# A helical minibinder against a Reichenbachiella MarR-family regulator

## The starting interface

The starting design was a 69-residue minibinder that laid its first two helices against a largely helical surface of its target, a MarR-family DNA-binding transcriptional regulator from Reichenbachiella. Every structure and binding outcome described here came from computation, not experiment.

Target sequence: MKEELIDDKICKFTDCLEALMMKMQEADNTCVELSKDISKRDFAVLIFVGKNHDVIMRDIAMYLGIPVSTTTGVIDKLVEKGYLKRYHSKEDRRTIKIGLSKFGLDSYNLLQSTLHHMGGAMLAGLSEKEQTELIHLMERVAANLVNYVPTAK

Starting binder sequence: DTPEERMEKLARRVGEKVIALAEKIRNNPDASEQERQKLRFLVHQYLPLAEILGDDEAAAEIRAYVADL

A model of the two together, with the target as the first chain:
Amino acid sequence: MKEELIDDKICKFTDCLEALMMKMQEADNTCVELSKDISKRDFAVLIFVGKNHDVIMRDIAMYLGIPVSTTTGVIDKLVEKGYLKRYHSKEDRRTIKIGLSKFGLDSYNLLQSTLHHMGGAMLAGLSEKEQTELIHLMERVAANLVNYVPTAK
Amino acid sequence: DTPEERMEKLARRVGEKVIALAEKIRNNPDASEQERQKLRFLVHQYLPLAEILGDDEAAAEIRAYVADL
């Protein structure tokens, strides 16, 4: 009985999550077009580099949970496709940093603008208290998922 | 295709969706507020694309086309 109620909550949660993800995907035309050009992993790198300053290869490798040698190949492809660029550190010119190219920045800003607008629409029907609680709960859920990432190679 | 060419294709497709939805709303005086909000969202996606491409004429045309909706 209690285990069935827990399974029901998990099913309801995943059903809501799938519905939300499908609606967001249908509405975000920039995301649809970029997904034809770059993979989900490449997409995650674009967002990570856009949100962070002074990014080096190790930061991206840690974020993705993959070896630096594999990360180098991912970055090379994104540079070749015109989304990323390499540049020298101001503090240490031997250090190579990864940043957004012009088109990478344009793509990132379009994605963020669309996501911000969708976020506003999703929160609009909620009270301020509900919005605050939802955000806190979502942060906890996201942290749980990060800890879940399989450790198998 | 280059990233520039992909951006141009995106702008064209979103612009076409704006026009199609605007016409649907214009042809249906009972159009819901949800449909009007969907149009506003499409326009919100389109205008930055036109700005990036430097197509001020296309941006002005879309703004004028939906102004009464």

On binder helix 1, Pro3 rested on the target's Phe103, Met7 on Leu110, and Leu10 against Thr30 and Glu33. The binder's Arg6 and Arg13 formed salt bridges with Asp37 and Glu33, respectively, while its Val14 and Lys17 met Asn29.

On binder helix 2, Phe41 lay among the target's Ala27, Thr114, His117 and Met118. The binder's His44 hydrogen-bonded to Ser113, and its Gln45 to Asn29 and the nearby backbone. Farther along, Leu49 and Ile52 touched the target's Leu110.

## The middle of helix 2 and the tip of helix 1

F41M greatly increased predicted affinity. The binder's methionine kept the phenylalanine's contacts with target His117 and Met118 but gave up Ala27 and Thr114. Elsewhere, binder His44 gained a hydrogen bond to the backbone of target Ser113, and binder Arg13 stopped packing against Glu33. A flexible, unbranched hydrophobic side chain may fit here better than a rigid ring and let helix 2 settle. This variant became the template, the best design so far and the base for subsequent mutations.

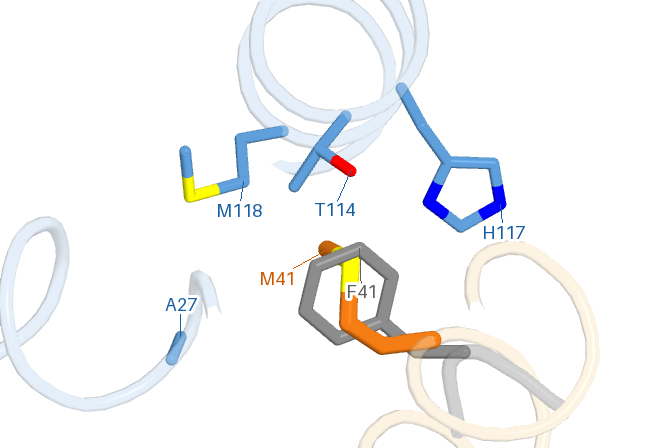
F41M beside target Ala27, Thr114, His117 and Met118, with the old side chain in gray, the new one in orange and target residues in blue. Here and below, any dashes link polar atoms that lie close in one sampled model; the discussion ignores those that don't recur across predictions.

P3A ranked far lower than the template and was set aside. Proline at the tip of binder helix 1 had leaned on target Phe103, and with alanine the complex could not be placed reliably. Proline suits the first turn of a helix and offers a small nonpolar surface, either of which may have mattered in this particular template.

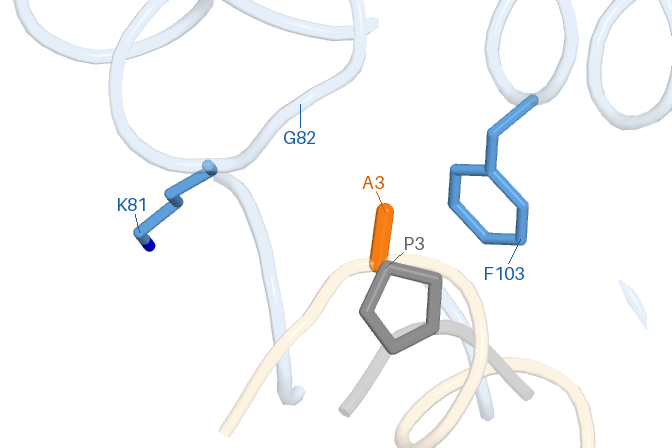
P3A near target Lys81, Gly82 and Phe103.

R13E+K17R+L42F+Q45Y was predicted to be very harmful, so the template stayed as it was. Binder Arg13 had paired with target Glu33, binder Lys17 and Gln45 had hydrogen-bonded to Asn29, and binder Leu42 had only grazed that asparagine. The variant had no dependable binding pose. An acid facing Glu33 and a bulky ring in place of glutamine were plausible liabilities, but no mutation was isolated.

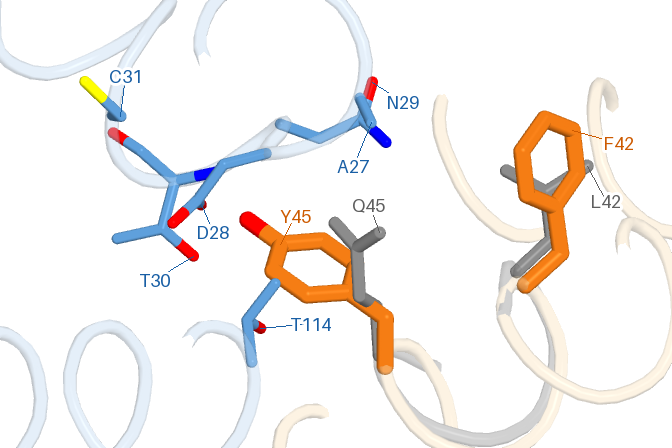
Q45Y and L42F, laid onto the template's pose, with target Ala27 through Cys31 and Thr114.

With Q34R, predicted affinity decreased sharply, and the mutation was dropped. Gln34 on binder helix 2 had made no consistent contact with the target, whereas arginine came close to target Lys23. Repulsion between the positive charges was the likely cost, suggesting that charge can matter even outside the main interface.

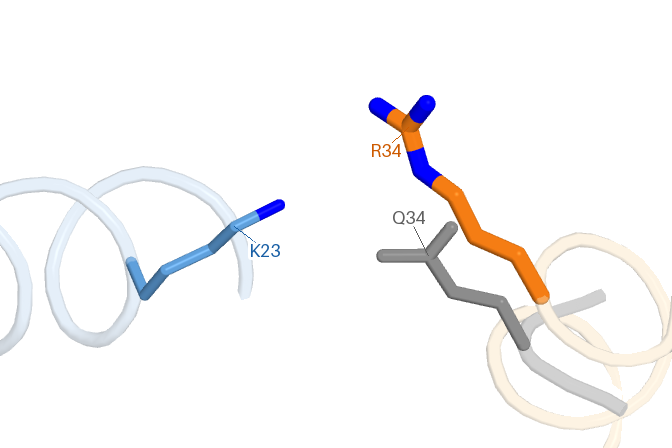
Q34R and the target's Lys23.

E4D+E8A+L10K+M41F ranked far lower and was not kept. The binder's Glu4 and Glu8 had lacked steady partners, but its Leu10 had lain against target Asn29, Thr30 and Glu33, and its Met41 against His117 and Met118. The new complex was too uncertain to interpret. Undoing the helpful methionine and putting a charge at a packing position could both have contributed.

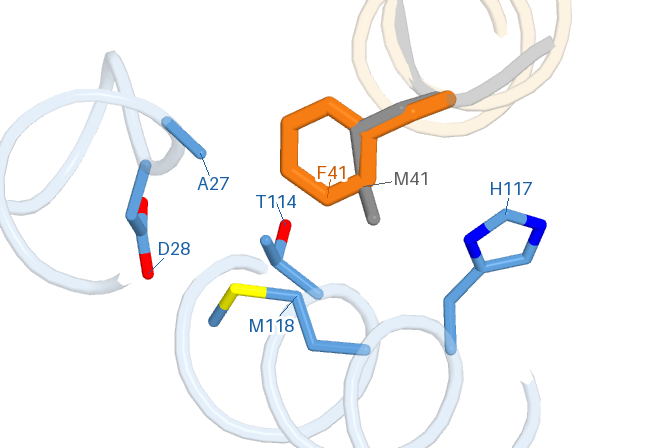
M41F, superimposed on the template's pose, among target Ala27, Asp28, Thr114, His117 and Met118.

## Helix 1 and the N-terminal loop

L10I decreased predicted affinity, and the template retained leucine. The binder's isoleucine still touched target Glu33 but traded Asn29 and Thr30 for Leu34. Binder Val14 also lost Asn29, while Arg13 gained packing against target Glu33, and Gln45 against target Asp28 and Asn29. Branching closer to the backbone apparently shifted the local fit, although this mix of gains and losses did not clearly explain the decline.

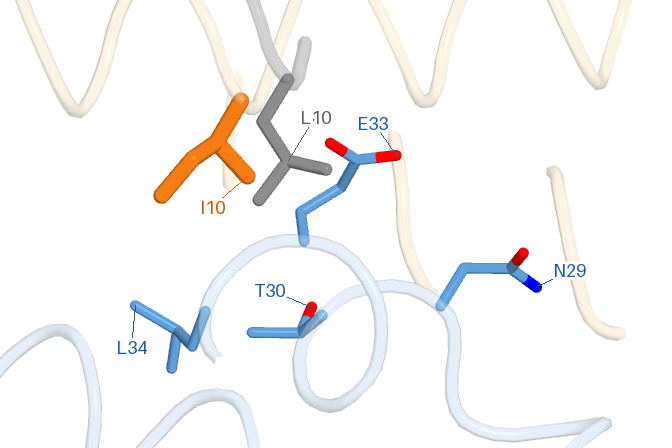
L10I with target Asn29, Thr30, Glu33 and Leu34.

P3I was predicted to be strongly harmful and was discarded. Isoleucine offered more hydrocarbon than the binder proline that had touched target Phe103, yet no convincing pose emerged. Extra nonpolar bulk seemed to be no substitute for proline here.

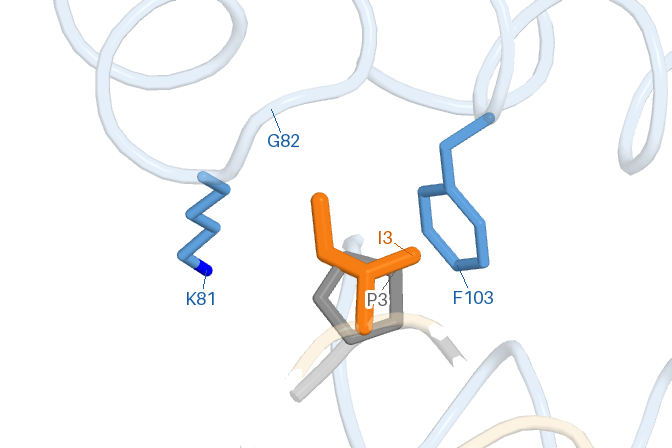
P3I beside target Lys81, Gly82 and Phe103.

A large decrease in predicted affinity followed L10S, leaving the template unchanged. The binder's placement became uncertain. Serine is short and polar, and it probably could not cover the surface that leucine had occupied along target Asn29, Thr30 and Glu33.

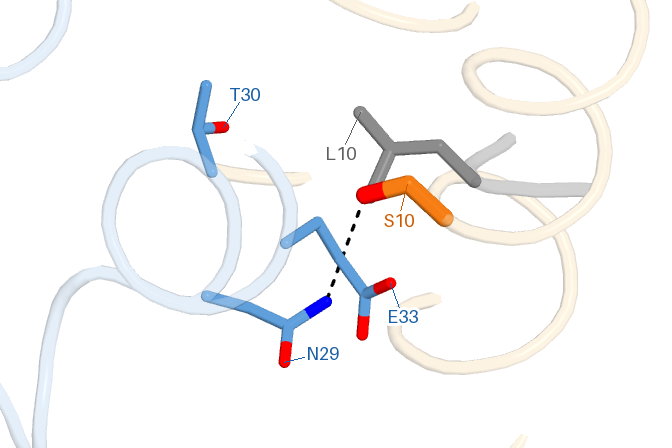
L10S near target Asn29, Thr30 and Glu33.

T2S also ranked far lower and was rejected. Thr2, in the loop before binder helix 1, had no regular target contact, and the variant gave no trustworthy pose. The contacts did not explain why removing a methyl group mattered so much.

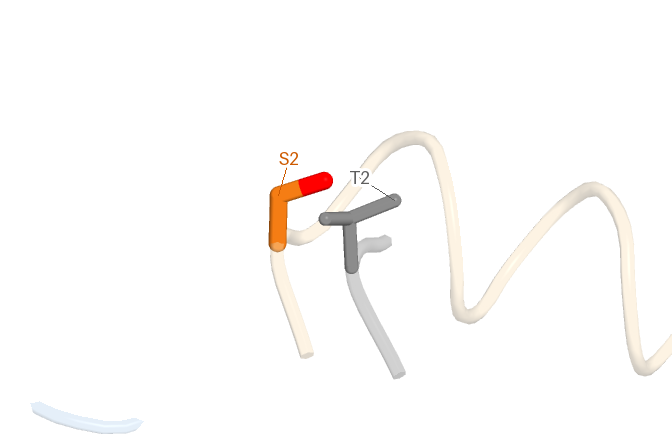
T2S in the binder, with no target residue near enough to be drawn.

## Along the target helix bearing Asp106, Leu110 and Ser113

P48T increased predicted affinity. Pro48 in binder helix 2 had only brushed target Leu110, whereas threonine sat against Leu110 and Ser113 and hydrogen-bonded to the serine. Its methyl and hydroxyl groups appeared well matched to this mixed surface, and removing a proline from within a helix may also have helped.

Elsewhere, binder Lys17 gained a salt bridge to target Glu33, Arg13 packed against that glutamate again, and binder Met41 reached Thr114. The binder's Met7 lost Leu110, and its Leu10 lost Asn29 and Thr30. The template now carried F41M+P48T.

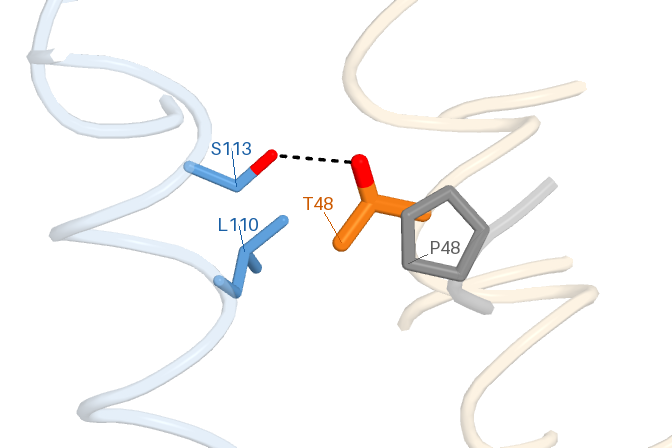
P48T with target Leu110 and Ser113.

M7R+R13Y+K38R+M41Q was predicted to do great harm and was not adopted. In the template, binder Met7 had touched target Phe103 and Asp106, and binder Met41 had covered Thr114, His117 and Met118. The binder's Arg13 and Lys38 had rested on Glu33 and Asp28, respectively. The variant could not be docked with confidence. Replacing both methionines with polar side chains may have undermined the packing, though the other mutations could share the blame.

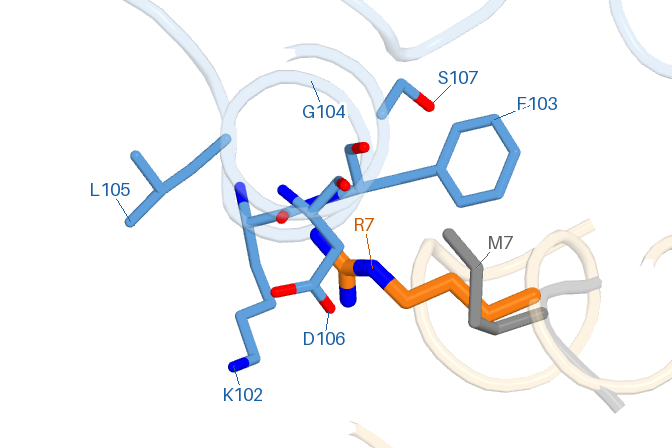
M7R, placed on the template's pose, beside target Lys102 through Ser107.

E4D on its own ranked higher and joined the template. Glu4 on binder helix 1 had no steady partner, and aspartate sat near target Asp106, a like-charge pairing that would ordinarily be unfavorable. The contacts therefore did not account for the gain. This mutation had been part of a poorly ranked combination earlier, which showed how little a group's outcome can say about one member.

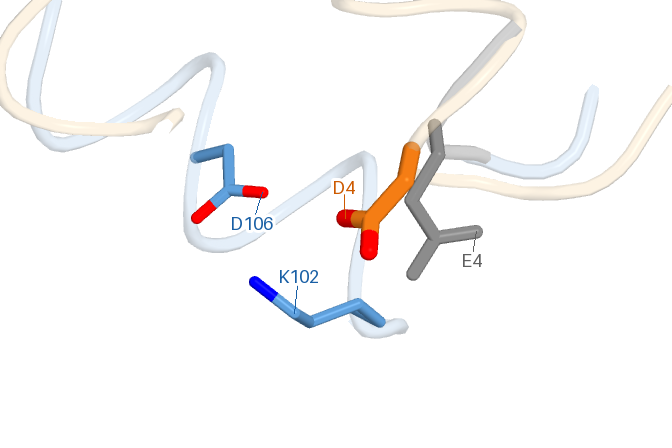
E4D near target Lys102 and Asp106.

Predicted affinity fell steeply with L49Q, so leucine stayed. Both side chains reached from binder helix 2 to target Leu110, but a polar amide was presumably a poor partner for that hydrocarbon surface. Among the accompanying shifts, binder Leu10 gained target Phe103, while Val14 and Lys38 lost their packing on target Glu33 and Asp28, respectively.

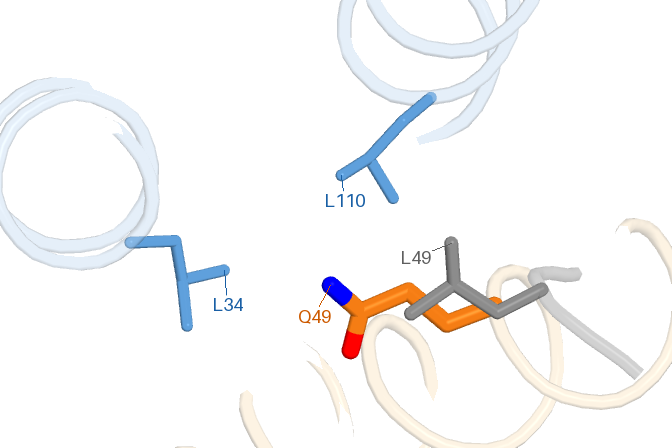
L49Q with target Leu34 and Leu110.

## Both binder helices around the target's Phe103 and Leu110

D4E+R6K+K17D+L49Y ranked far below the template and was abandoned. Binder Arg6 had formed a salt bridge with target Asp37, hydrogen-bonded to the Lys81 backbone and lain against Phe103, a combination that lysine might struggle to reproduce. The variant also reversed the helpful E4D, put an acid where binder Lys17 had paired with target Glu33, and introduced a large ring opposite target Leu110. With no reliable pose, these possible causes could not be separated.

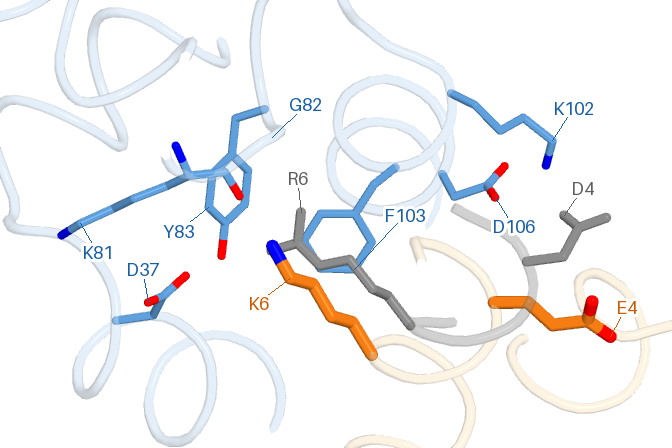
R6K and D4E with nearby target residues, including Asp37, Lys81, Phe103 and Asp106.

M7Y+R13K+H44Y+Q45Y greatly decreased predicted affinity and was not carried forward. Binder Met7 had contacted target Phe103 and Asp106, and binder Arg13 had paired with Glu33. On helix 2, His44 had hydrogen-bonded to target Ser113 and touched His117, while binder Gln45 had lain against Cys31 and Leu110. The variant's position was unresolved. The tyrosines may have crowded the interface or broken the histidine's hydrogen bonds, but none was tested alone.

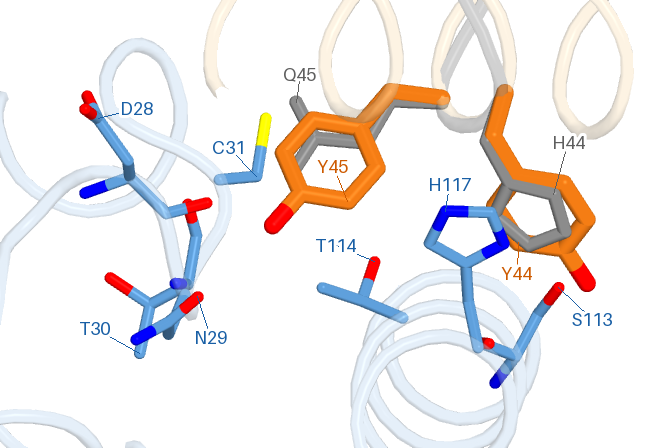
Q45Y and H44Y, overlaid on the template's pose, with target Asp28 through Cys31, Ser113, Thr114 and His117.

P3A+L10I+N27R+L49I was predicted to be helpful and became the template. Binder Ala3 preserved the proline's contacts with target Lys102 and Phe103, and binder Ile10 kept Glu33 and Leu34 while adding Phe103. Ile49 remained against target Leu110, and binder position 27 still had no steady partner. The binder's Met41 and Gln45 both gained packing on target Thr30, with Gln45 also hydrogen-bonding to it. Its Val14 and Lys17 stopped packing on Glu33, and its Lys38 left Asp28.

No single mutation could be credited. P3A and L10I had each ranked lower alone in an earlier template, so their effects probably depended on the companion mutations or on the P48T and E4D acquired since.

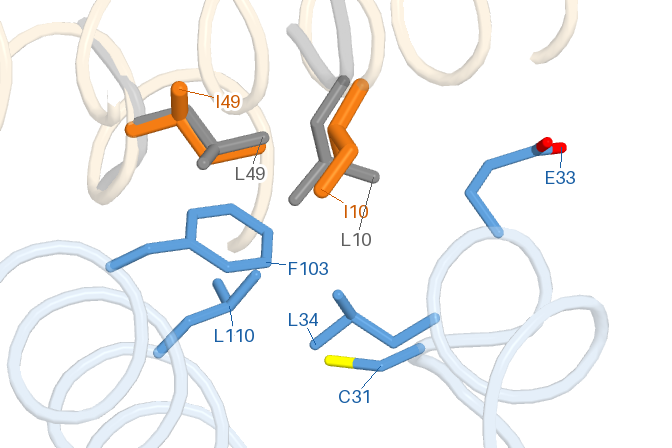
L10I and L49I among target Cys31, Glu33, Leu34, Phe103 and Leu110.

## The whole interface

That last variant was the best overall. It carried P3A+E4D+L10I+N27R+F41M+P48T+L49I, ranked far higher than the starting design and had a confidently predicted interface.

Final binder sequence: DTADERMEKIARRVGEKVIALAEKIRRNPDASEQERQKLRMLVHQYLTIAEILGDDEAAAEIRAYVADL

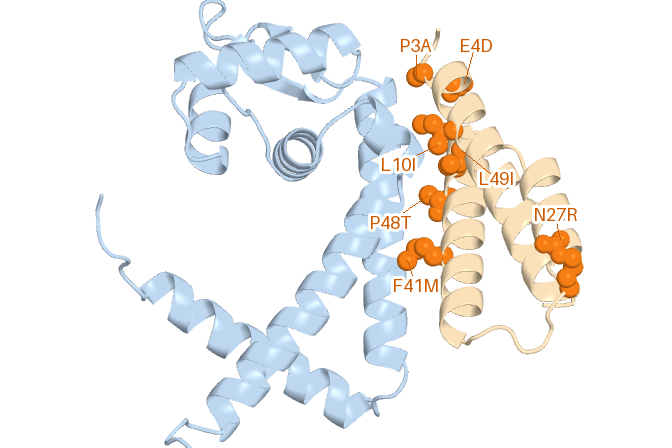
The final complex, with the target in pale blue, the binder in pale orange and side chains that differ from the start as orange spheres.

On binder helix 2, the predictions favored flexible methionine over phenylalanine at position 41, facing target His117 and Met118, and threonine over proline at 48, against target Leu110 and Ser113. Position 49 was best kept aliphatic, as leucine or isoleucine, against that same Leu110. The best design also retained His44 and Gln45 as hydrogen-bonding partners for target Ser113 and Thr30, although neither was mutated alone.

On helix 1, the favored design kept arginines at 6 and 13 opposite target Asp37 and Glu33, and Met7 against target Phe103, none of them probed singly either. Position 10 favored a sizable aliphatic side chain and position 3 a compact one, with the choice of leucine or isoleucine, and of proline or alanine, apparently depending on the surrounding sequence. Aspartate was preferred to glutamate at 4 for no evident reason.

The predictions argued against polar replacements at binder positions 10 and 49, arginine at 34 near target Lys23, isoleucine at 3 and serine at 2. More tentatively, since the evidence came from combinations, they disfavored acids facing target Glu33 and additional aromatic bulk within the interface.